# Antibody Fv design against a RelE/ParE family toxin

Target, a type II toxin-antitoxin system RelE/ParE family toxin from Burkholderiales: MHTSGPHITTLKRLPRFERDYKSLSSKLQQAVAAAVADLMKHPIPNSRRLHSLRGHRNPKIFTIDVMSNHAYKISFEIDGETAILRRVATHKHIDDAP

Starting Fv: VH: EVQLQQSGPELVQPGASVKISCKTSGYDFTYNLHHWVKQSHGKSLEWIGGIMPFFNIISYKQSFKDKATLTVDKSSSTAYMELNSLTSEDSAVYYCATRLLRYWGQGTLVTVSA VL: DILLTQSPAILSVSPGERVSFSCRASQSISDSLHWFQQRINGSPRLLIEYASKLASGIPSRFSGSGSGTDFTLTINSVESEDIADYYCQQFQNYPWTFGSGTKLEIK

Binder residues are marked HC (heavy chain) or LC (light chain), and unmarked residues belong to the target. Numbering is sequential along each chain.

The site had three parts. HC CDR-H1 paired backbone to backbone with the target at Thr9 and strand residue Leu11. CDR-H2 covered a largely hydrophobic helical surface including Phe17, Tyr21, Ala33, Val36 and Met40. The LC met the polar N-terminal loop from His2 to His7, while LC Tyr50 and HC Arg102 both engaged nearby Glu81.

All structures and binding effects described here were predicted, not measured. Each round tested a mutation on the incumbent, the best design up to that point.

## 1. HC Leu33→Ser

HC Leu33→Ser, in CDR-H1, came out behind the starting design in the prediction and was dropped. Leucine had rested against Thr9 and Met40. Serine kept the backbone pairing with Thr9 and added a side-chain hydrogen bond to that residue's backbone, but this apparently did not repay the lost nonpolar packing.

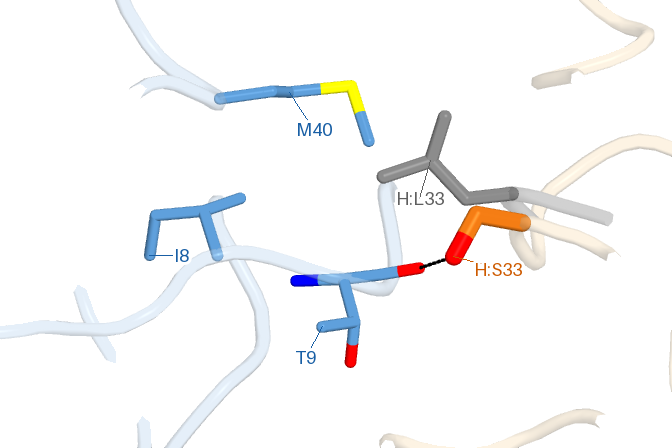
HC Leu33→Ser, with the old side chain in gray, the new one in orange, and target Ile8, Thr9 and Met40 in blue. Throughout, dashed lines are the polar contacts of just the one model drawn; a bond that most other predictions lack is treated as absent in the text.

## 2. HC Ile57→Phe

HC Ile57→Phe, in CDR-H2, gave a much poorer predicted binder and was discarded. Isoleucine had lain against Val36 and Ala37 on a helix. The variant could not be placed reliably on the target, so crowding by the larger ring is only a possible explanation.

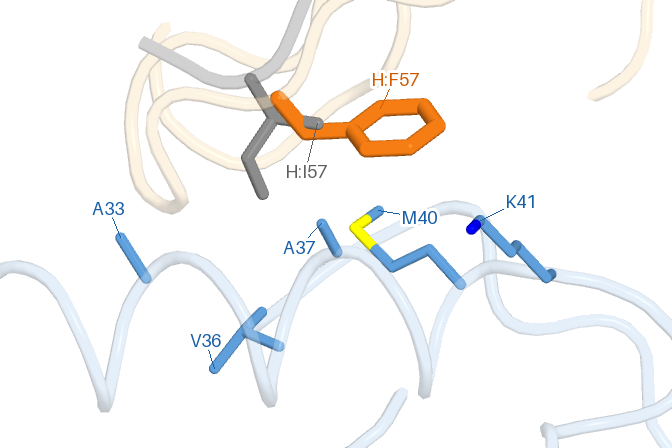
HC Ile57→Phe, overlaid on the incumbent's pose beside target Val36, Ala37 and Met40.

## 3. HC Phe54→Val

With HC Phe54→Val, also in CDR-H2, the design came out far behind in the prediction, and the starting Fv stayed the incumbent. The ring had packed against Tyr21, whereas valine only grazed Leu11 and Arg13. HC Ile57 gained contact with Met40 and some LC hydrogen bonds shifted, but valine was probably too short to fill the ring's place.

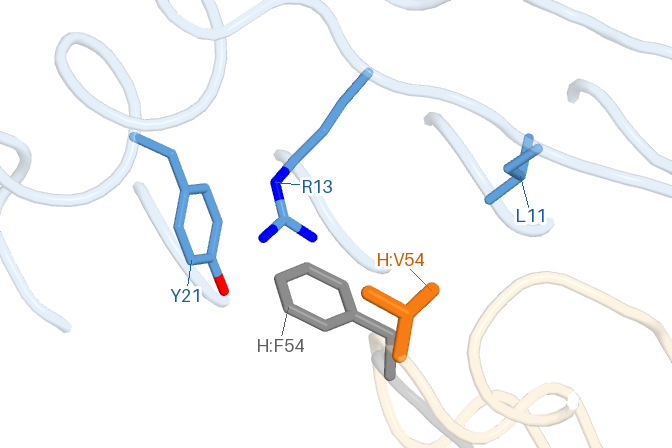
HC Phe54→Val with target Leu11, Arg13 and Tyr21.

## 4. HC Phe54→Tyr

HC Phe54→Tyr produced a better predicted binder, which became the incumbent. Packing against Tyr21 gave way to a hydrogen bond with helical Glu18, while LC Ser30 lost its bond to the Ser4 backbone. Tyrosine plausibly suited this border between nonpolar and charged surface because it kept the ring and offered a hydroxyl to the carboxylate.

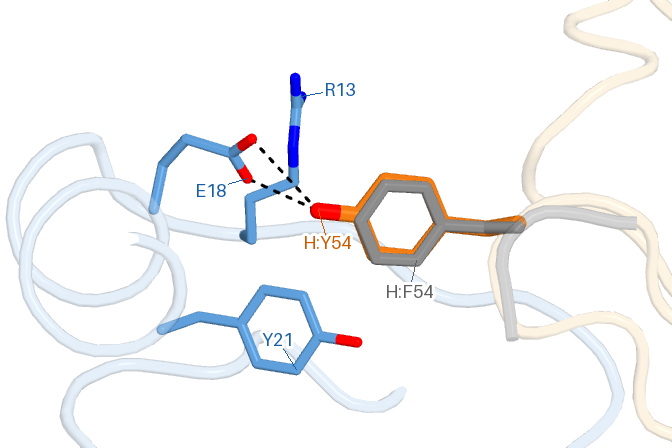
HC Phe54→Tyr with target Arg13, Glu18 and Tyr21.

## 5. LC Tyr50→Trp

In CDR-L2, LC Tyr50→Trp fell far behind the new incumbent in the prediction and was not kept. Tyrosine had packed against His7 and Glu81 and hydrogen-bonded to the latter. Tryptophan lay against His2 and His7 without engaging Glu81, and LC Ser32 lost its bond to His7. The bulkier ring seemed to disrupt a small polar network.

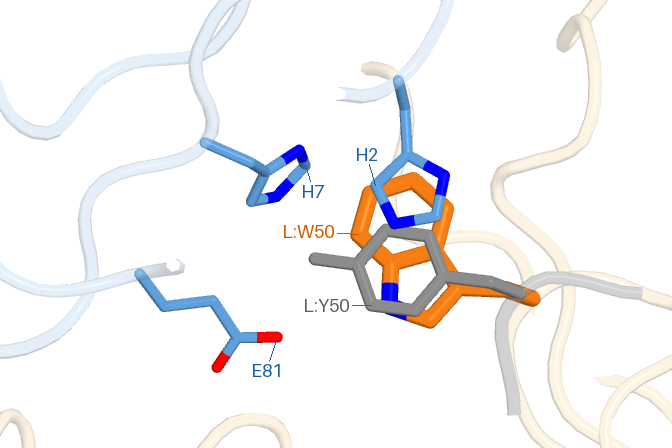
LC Tyr50→Trp beside target His2, His7 and Glu81.

## 6. HC Phe55→Leu

HC Phe55→Leu, in CDR-H2, came out ahead in the prediction and was carried forward with HC Tyr54. Phenylalanine had touched Leu11, Phe17, Tyr21, Val32, Ala33, Val36 and Leu85, of which leucine retained Tyr21, Ala33 and Val36.

Its neighbours made new contacts, however: HC Tyr54 reached Phe17, and HC Ile57 reached Met40 as HC Leu33 left it. The HC Leu100 backbone also gained a hydrogen bond to Thr9. A smaller hydrophobic side chain may have let the whole loop settle more comfortably against the helices.

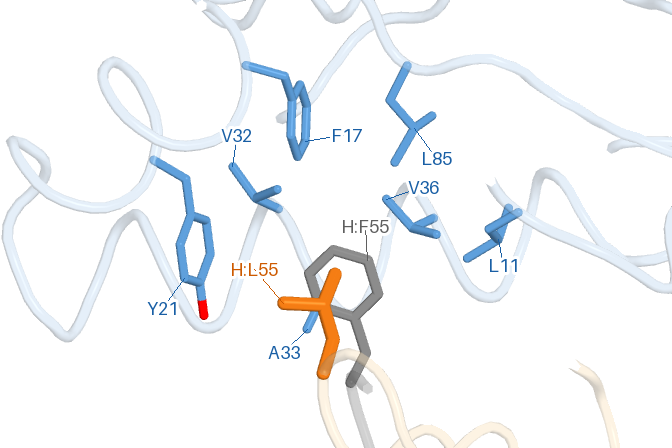
HC Phe55→Leu among target residues including Phe17, Tyr21, Ala33 and Val36.

## 7. HC Tyr54→Lys

HC Tyr54→Lys made a far poorer predicted binder than the incumbent, so tyrosine stayed. Its ring had been lying against Arg13 and Phe17 while its hydroxyl bonded to Glu18. Lysine could in principle pair with Glu18, but no dependable model of the complex emerged. Together with the valine result, this suggested a need for an aromatic ring.

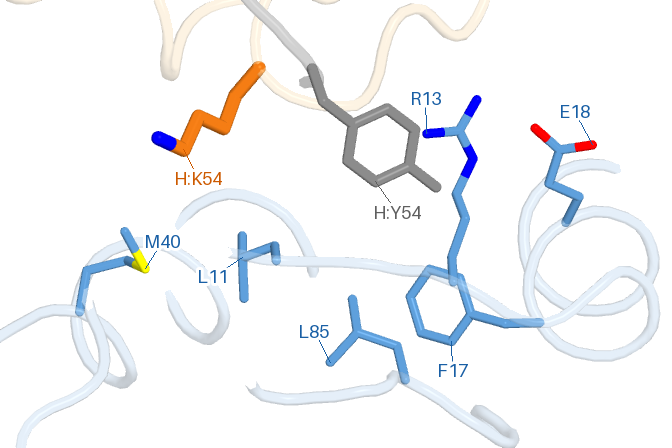
HC Tyr54→Lys with target residues including Arg13, Phe17 and Glu18.

## 8. HC Arg99→Gly

HC Arg99→Gly, in CDR-H3, came out level in the prediction, leaving the incumbent in place. Arginine had only brushed Thr9 and Thr10, and glycine was similarly peripheral to Thr9. HC Leu100 exchanged its backbone bond for packing against Thr9 and Glu81, and LC Gln92 lost a bond to Ser4. The long, charged side chain appeared to contribute little.

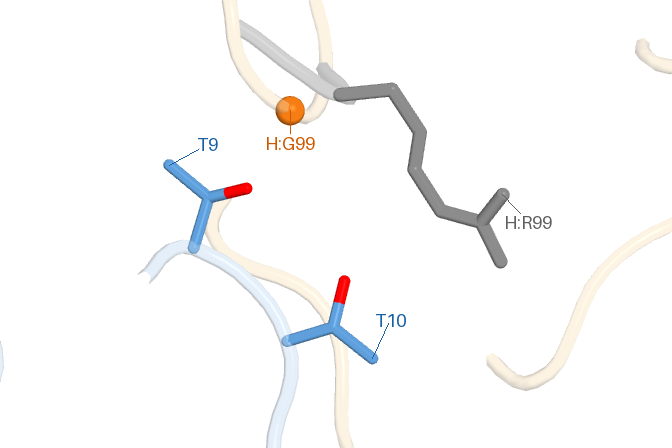
HC Arg99→Gly beside target Thr9 and Thr10.

## 9. HC Asn32→Val

Predicted binding was about unchanged by HC Asn32→Val, in CDR-H1, and the mutation was not adopted. Asparagine had hydrogen-bonded to Thr10 and packed against it, while valine merely skimmed Thr9 and Thr10. Contact with Met40 passed from HC Ile57 to HC Leu33, and HC Leu100 traded its Thr9 bond for packing. Either the Thr10 bond was worth little or these shifts offset its loss.

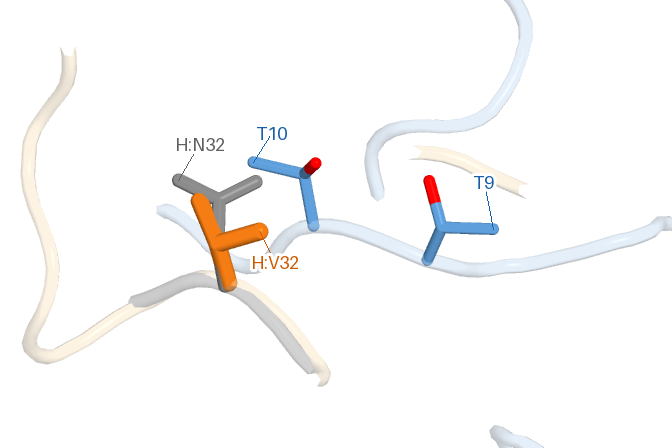
HC Asn32→Val beside target Thr9 and Thr10.

## 10. LC Ser32→Asp

LC Ser32→Asp, in CDR-L1, finished far behind in the prediction and was dropped. Serine had hydrogen-bonded to His7, whereas aspartate bonded to His2, Ser4 and His7, so the local contacts alone did not explain the result. Elsewhere, LC Tyr50 came away from His7 and HC Leu100 lost its Thr9 bond. Partly burying a charge may have cost more than the new bonds returned.

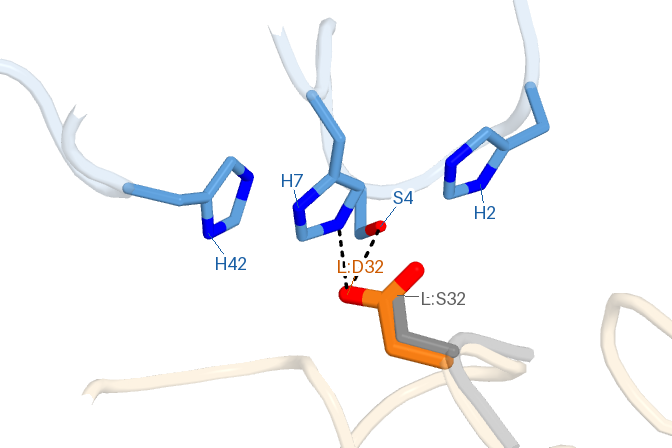
LC Ser32→Asp with target His2, Ser4, His7 and His42.

## 11. LC Asp31→Tyr

Next door, LC Asp31→Tyr roughly tied with the incumbent in the prediction and was not retained. Aspartate had hydrogen-bonded to His2, and tyrosine found no lasting partner. LC Tyr50 also lost touch with His2, and the bond from HC Leu100 to Thr9 disappeared. Contacts with His2, at the tip of the target chain, therefore looked dispensable.

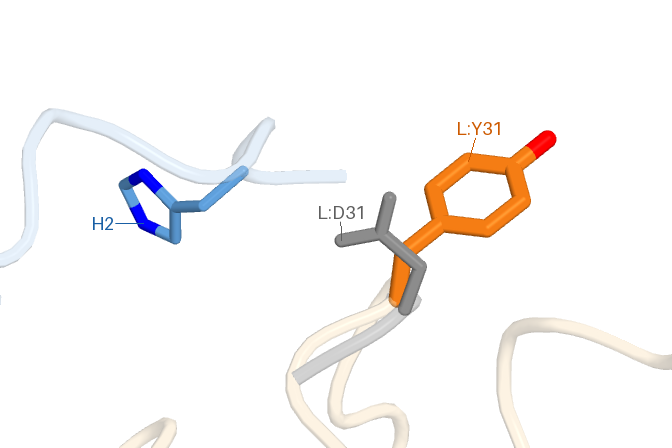
LC Asp31→Tyr beside target His2.

## 12. LC Tyr50→Ala

LC Tyr50→Ala yielded a poorer predicted binder, and the incumbent stood. Alanine gave up the packing against His2, His7 and Glu81, along with the Glu81 hydrogen bond. New contacts from HC Leu100 to Thr9 and from LC Tyr94 to Lys41 apparently did not make up the difference.

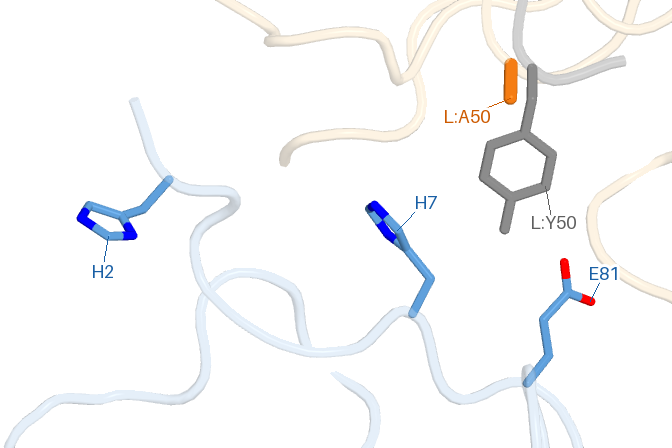
LC Tyr50→Ala with target His2, His7 and Glu81.

## 13. HC Leu33→Ile

HC Leu33→Ile put the design far behind in the prediction and was discarded. Isoleucine packed against Thr9 and Met40 but lacked leucine's backbone pairing with Thr9. Contacts from HC Tyr54 to Arg13 and from LC Gln92 to Ser4 also vanished. Branching close to the backbone may have disturbed the pairing, which would fit the smaller setback with serine, where it survived.

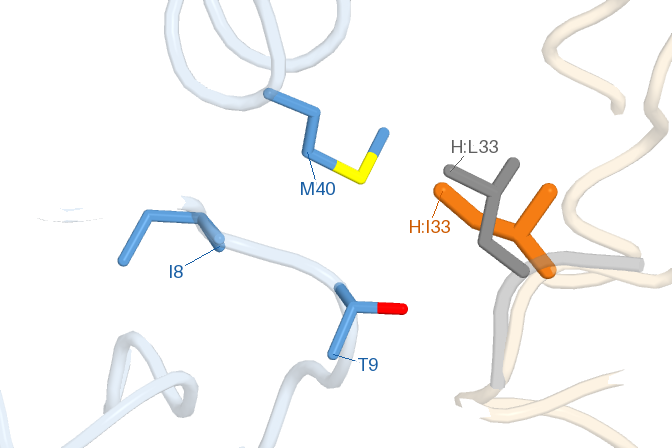
HC Leu33→Ile with target Ile8, Thr9 and Met40.

## 14. HC Leu55→Thr

The HC Leu55→Thr variant was a much poorer predicted binder, so leucine remained. Leucine had nestled against Tyr21, Ala33 and Val36, while the variant's position on the target was uncertain. Threonine was probably too short and polar for a patch that had accommodated both leucine and phenylalanine.

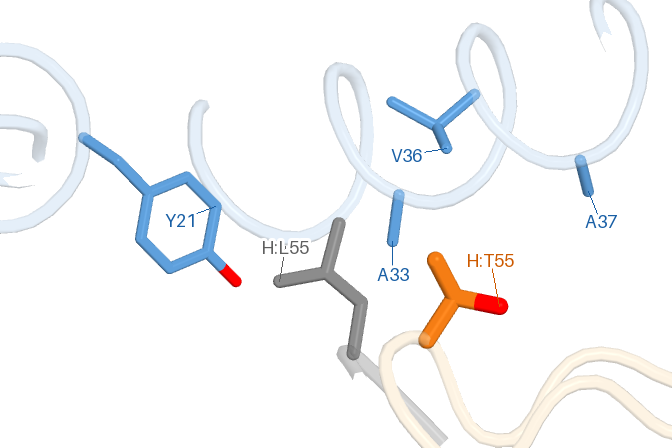
HC Leu55→Thr with target Tyr21, Ala33, Val36 and Ala37.

## 15. LC Tyr50→Phe

LC Tyr50→Phe came out far behind in the prediction and was set aside. Without the hydroxyl, the ring kept His7 but lost His2 and Glu81, and contacts shifted around Thr9, Ser4, Met40 and His42. This pointed to the importance of the Glu81 bond. Since alanine had fared less badly, a ring that left the carboxylate unpartnered may have been costlier than a gap open to water.

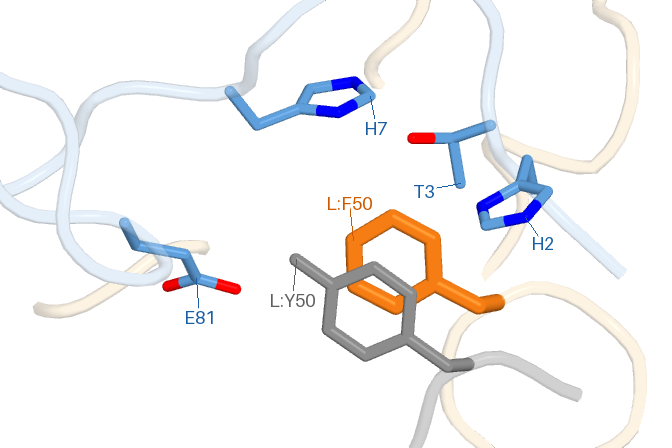
LC Tyr50→Phe with target His2, Thr3, His7 and Glu81.

## 16. HC Leu100→Tyr

HC Leu100→Tyr, in CDR-H3, gave a far poorer predicted binder and was not kept. Leucine had hydrogen-bonded to Thr9 through its backbone, and the variant had no trustworthy binding geometry. That bond had been lost harmlessly in other rounds, so a poor fit of the larger ring seemed the likelier cause.

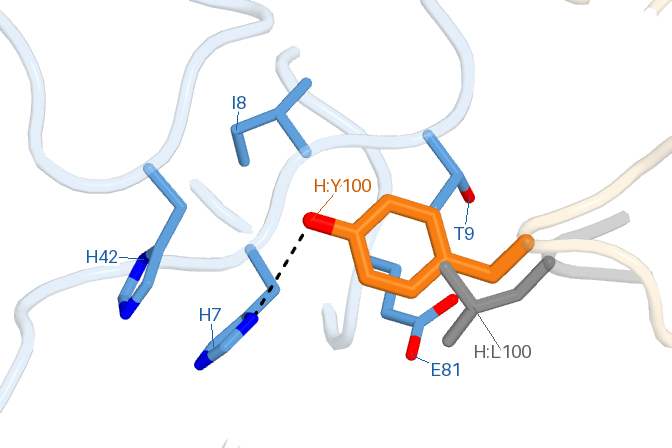
HC Leu100→Tyr with target residues including His7, Thr9 and Glu81.

## 17. LC Tyr50→Lys

LC Tyr50→Lys ended about even in the prediction, and the incumbent was retained. Lysine gave up the ring's packing against His2, His7 and Glu81 but formed a salt bridge with Glu81. Bonds from HC Leu100 to Thr9 and from LC Gln92 to Ser4 were lost. Of the replacements tried here, only lysine engaged Glu81 and only lysine held level, suggesting that this polar link mattered more than aromaticity.

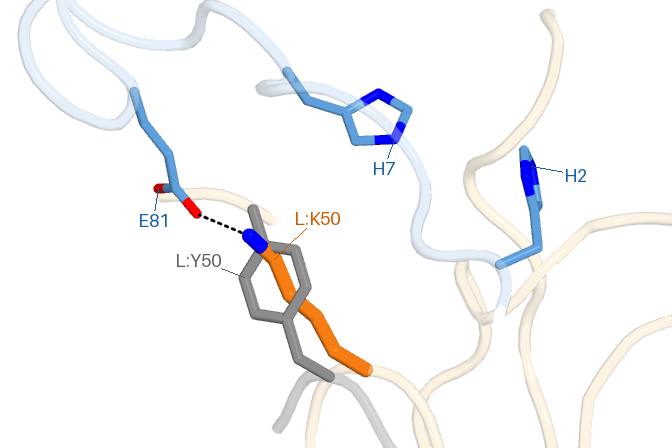
LC Tyr50→Lys with target His2, His7 and Glu81.

## Final design

The best design carried HC Phe54→Tyr and HC Phe55→Leu. It was a far better predicted binder than the starting Fv, and its interface was modelled with confidence.

Final Fv: VH: EVQLQQSGPELVQPGASVKISCKTSGYDFTYNLHHWVKQSHGKSLEWIGGIMPYLNIISYKQSFKDKATLTVDKSSSTAYMELNSLTSEDSAVYYCATRLLRYWGQGTLVTVSA VL: DILLTQSPAILSVSPGERVSFSCRASQSISDSLHWFQQRINGSPRLLIEYASKLASGIPSRFSGSGSGTDFTLTINSVESEDIADYYCQQFQNYPWTFGSGTKLEIK

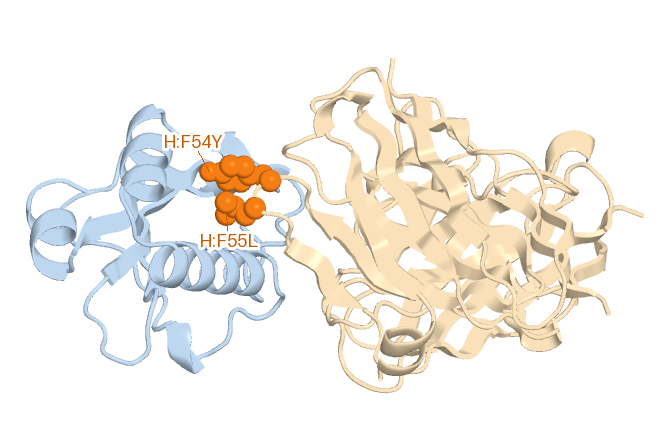
The whole final complex, with the target in pale blue, the binder in pale orange, and HC Tyr54 and HC Leu55 as orange spheres.

## What this target wants from a binder

On the helical surface, the predictions favored a closely fitted CDR-H2. HC position 54 did best with an aromatic ring able to hydrogen-bond to Glu18, and poorly with valine or lysine. HC position 55 preferred the medium-sized, nonpolar leucine to phenylalanine, and strongly to threonine. At HC position 57, isoleucine was far preferable to phenylalanine.

Along Thr9 to Leu11, the favored designs kept backbone pairing through HC Tyr31 and HC Leu33, where neither serine nor isoleucine could stand in for leucine. At Glu81, they retained the untested HC Arg102 salt bridge and a polar partner at LC position 50, either tyrosine or lysine.

HC positions 32 and 99 and LC position 31 each tolerated the mutation tried. The predictions argued against aspartate at LC position 32, tyrosine at HC position 100, and rings at LC position 50 that failed to bond with Glu81.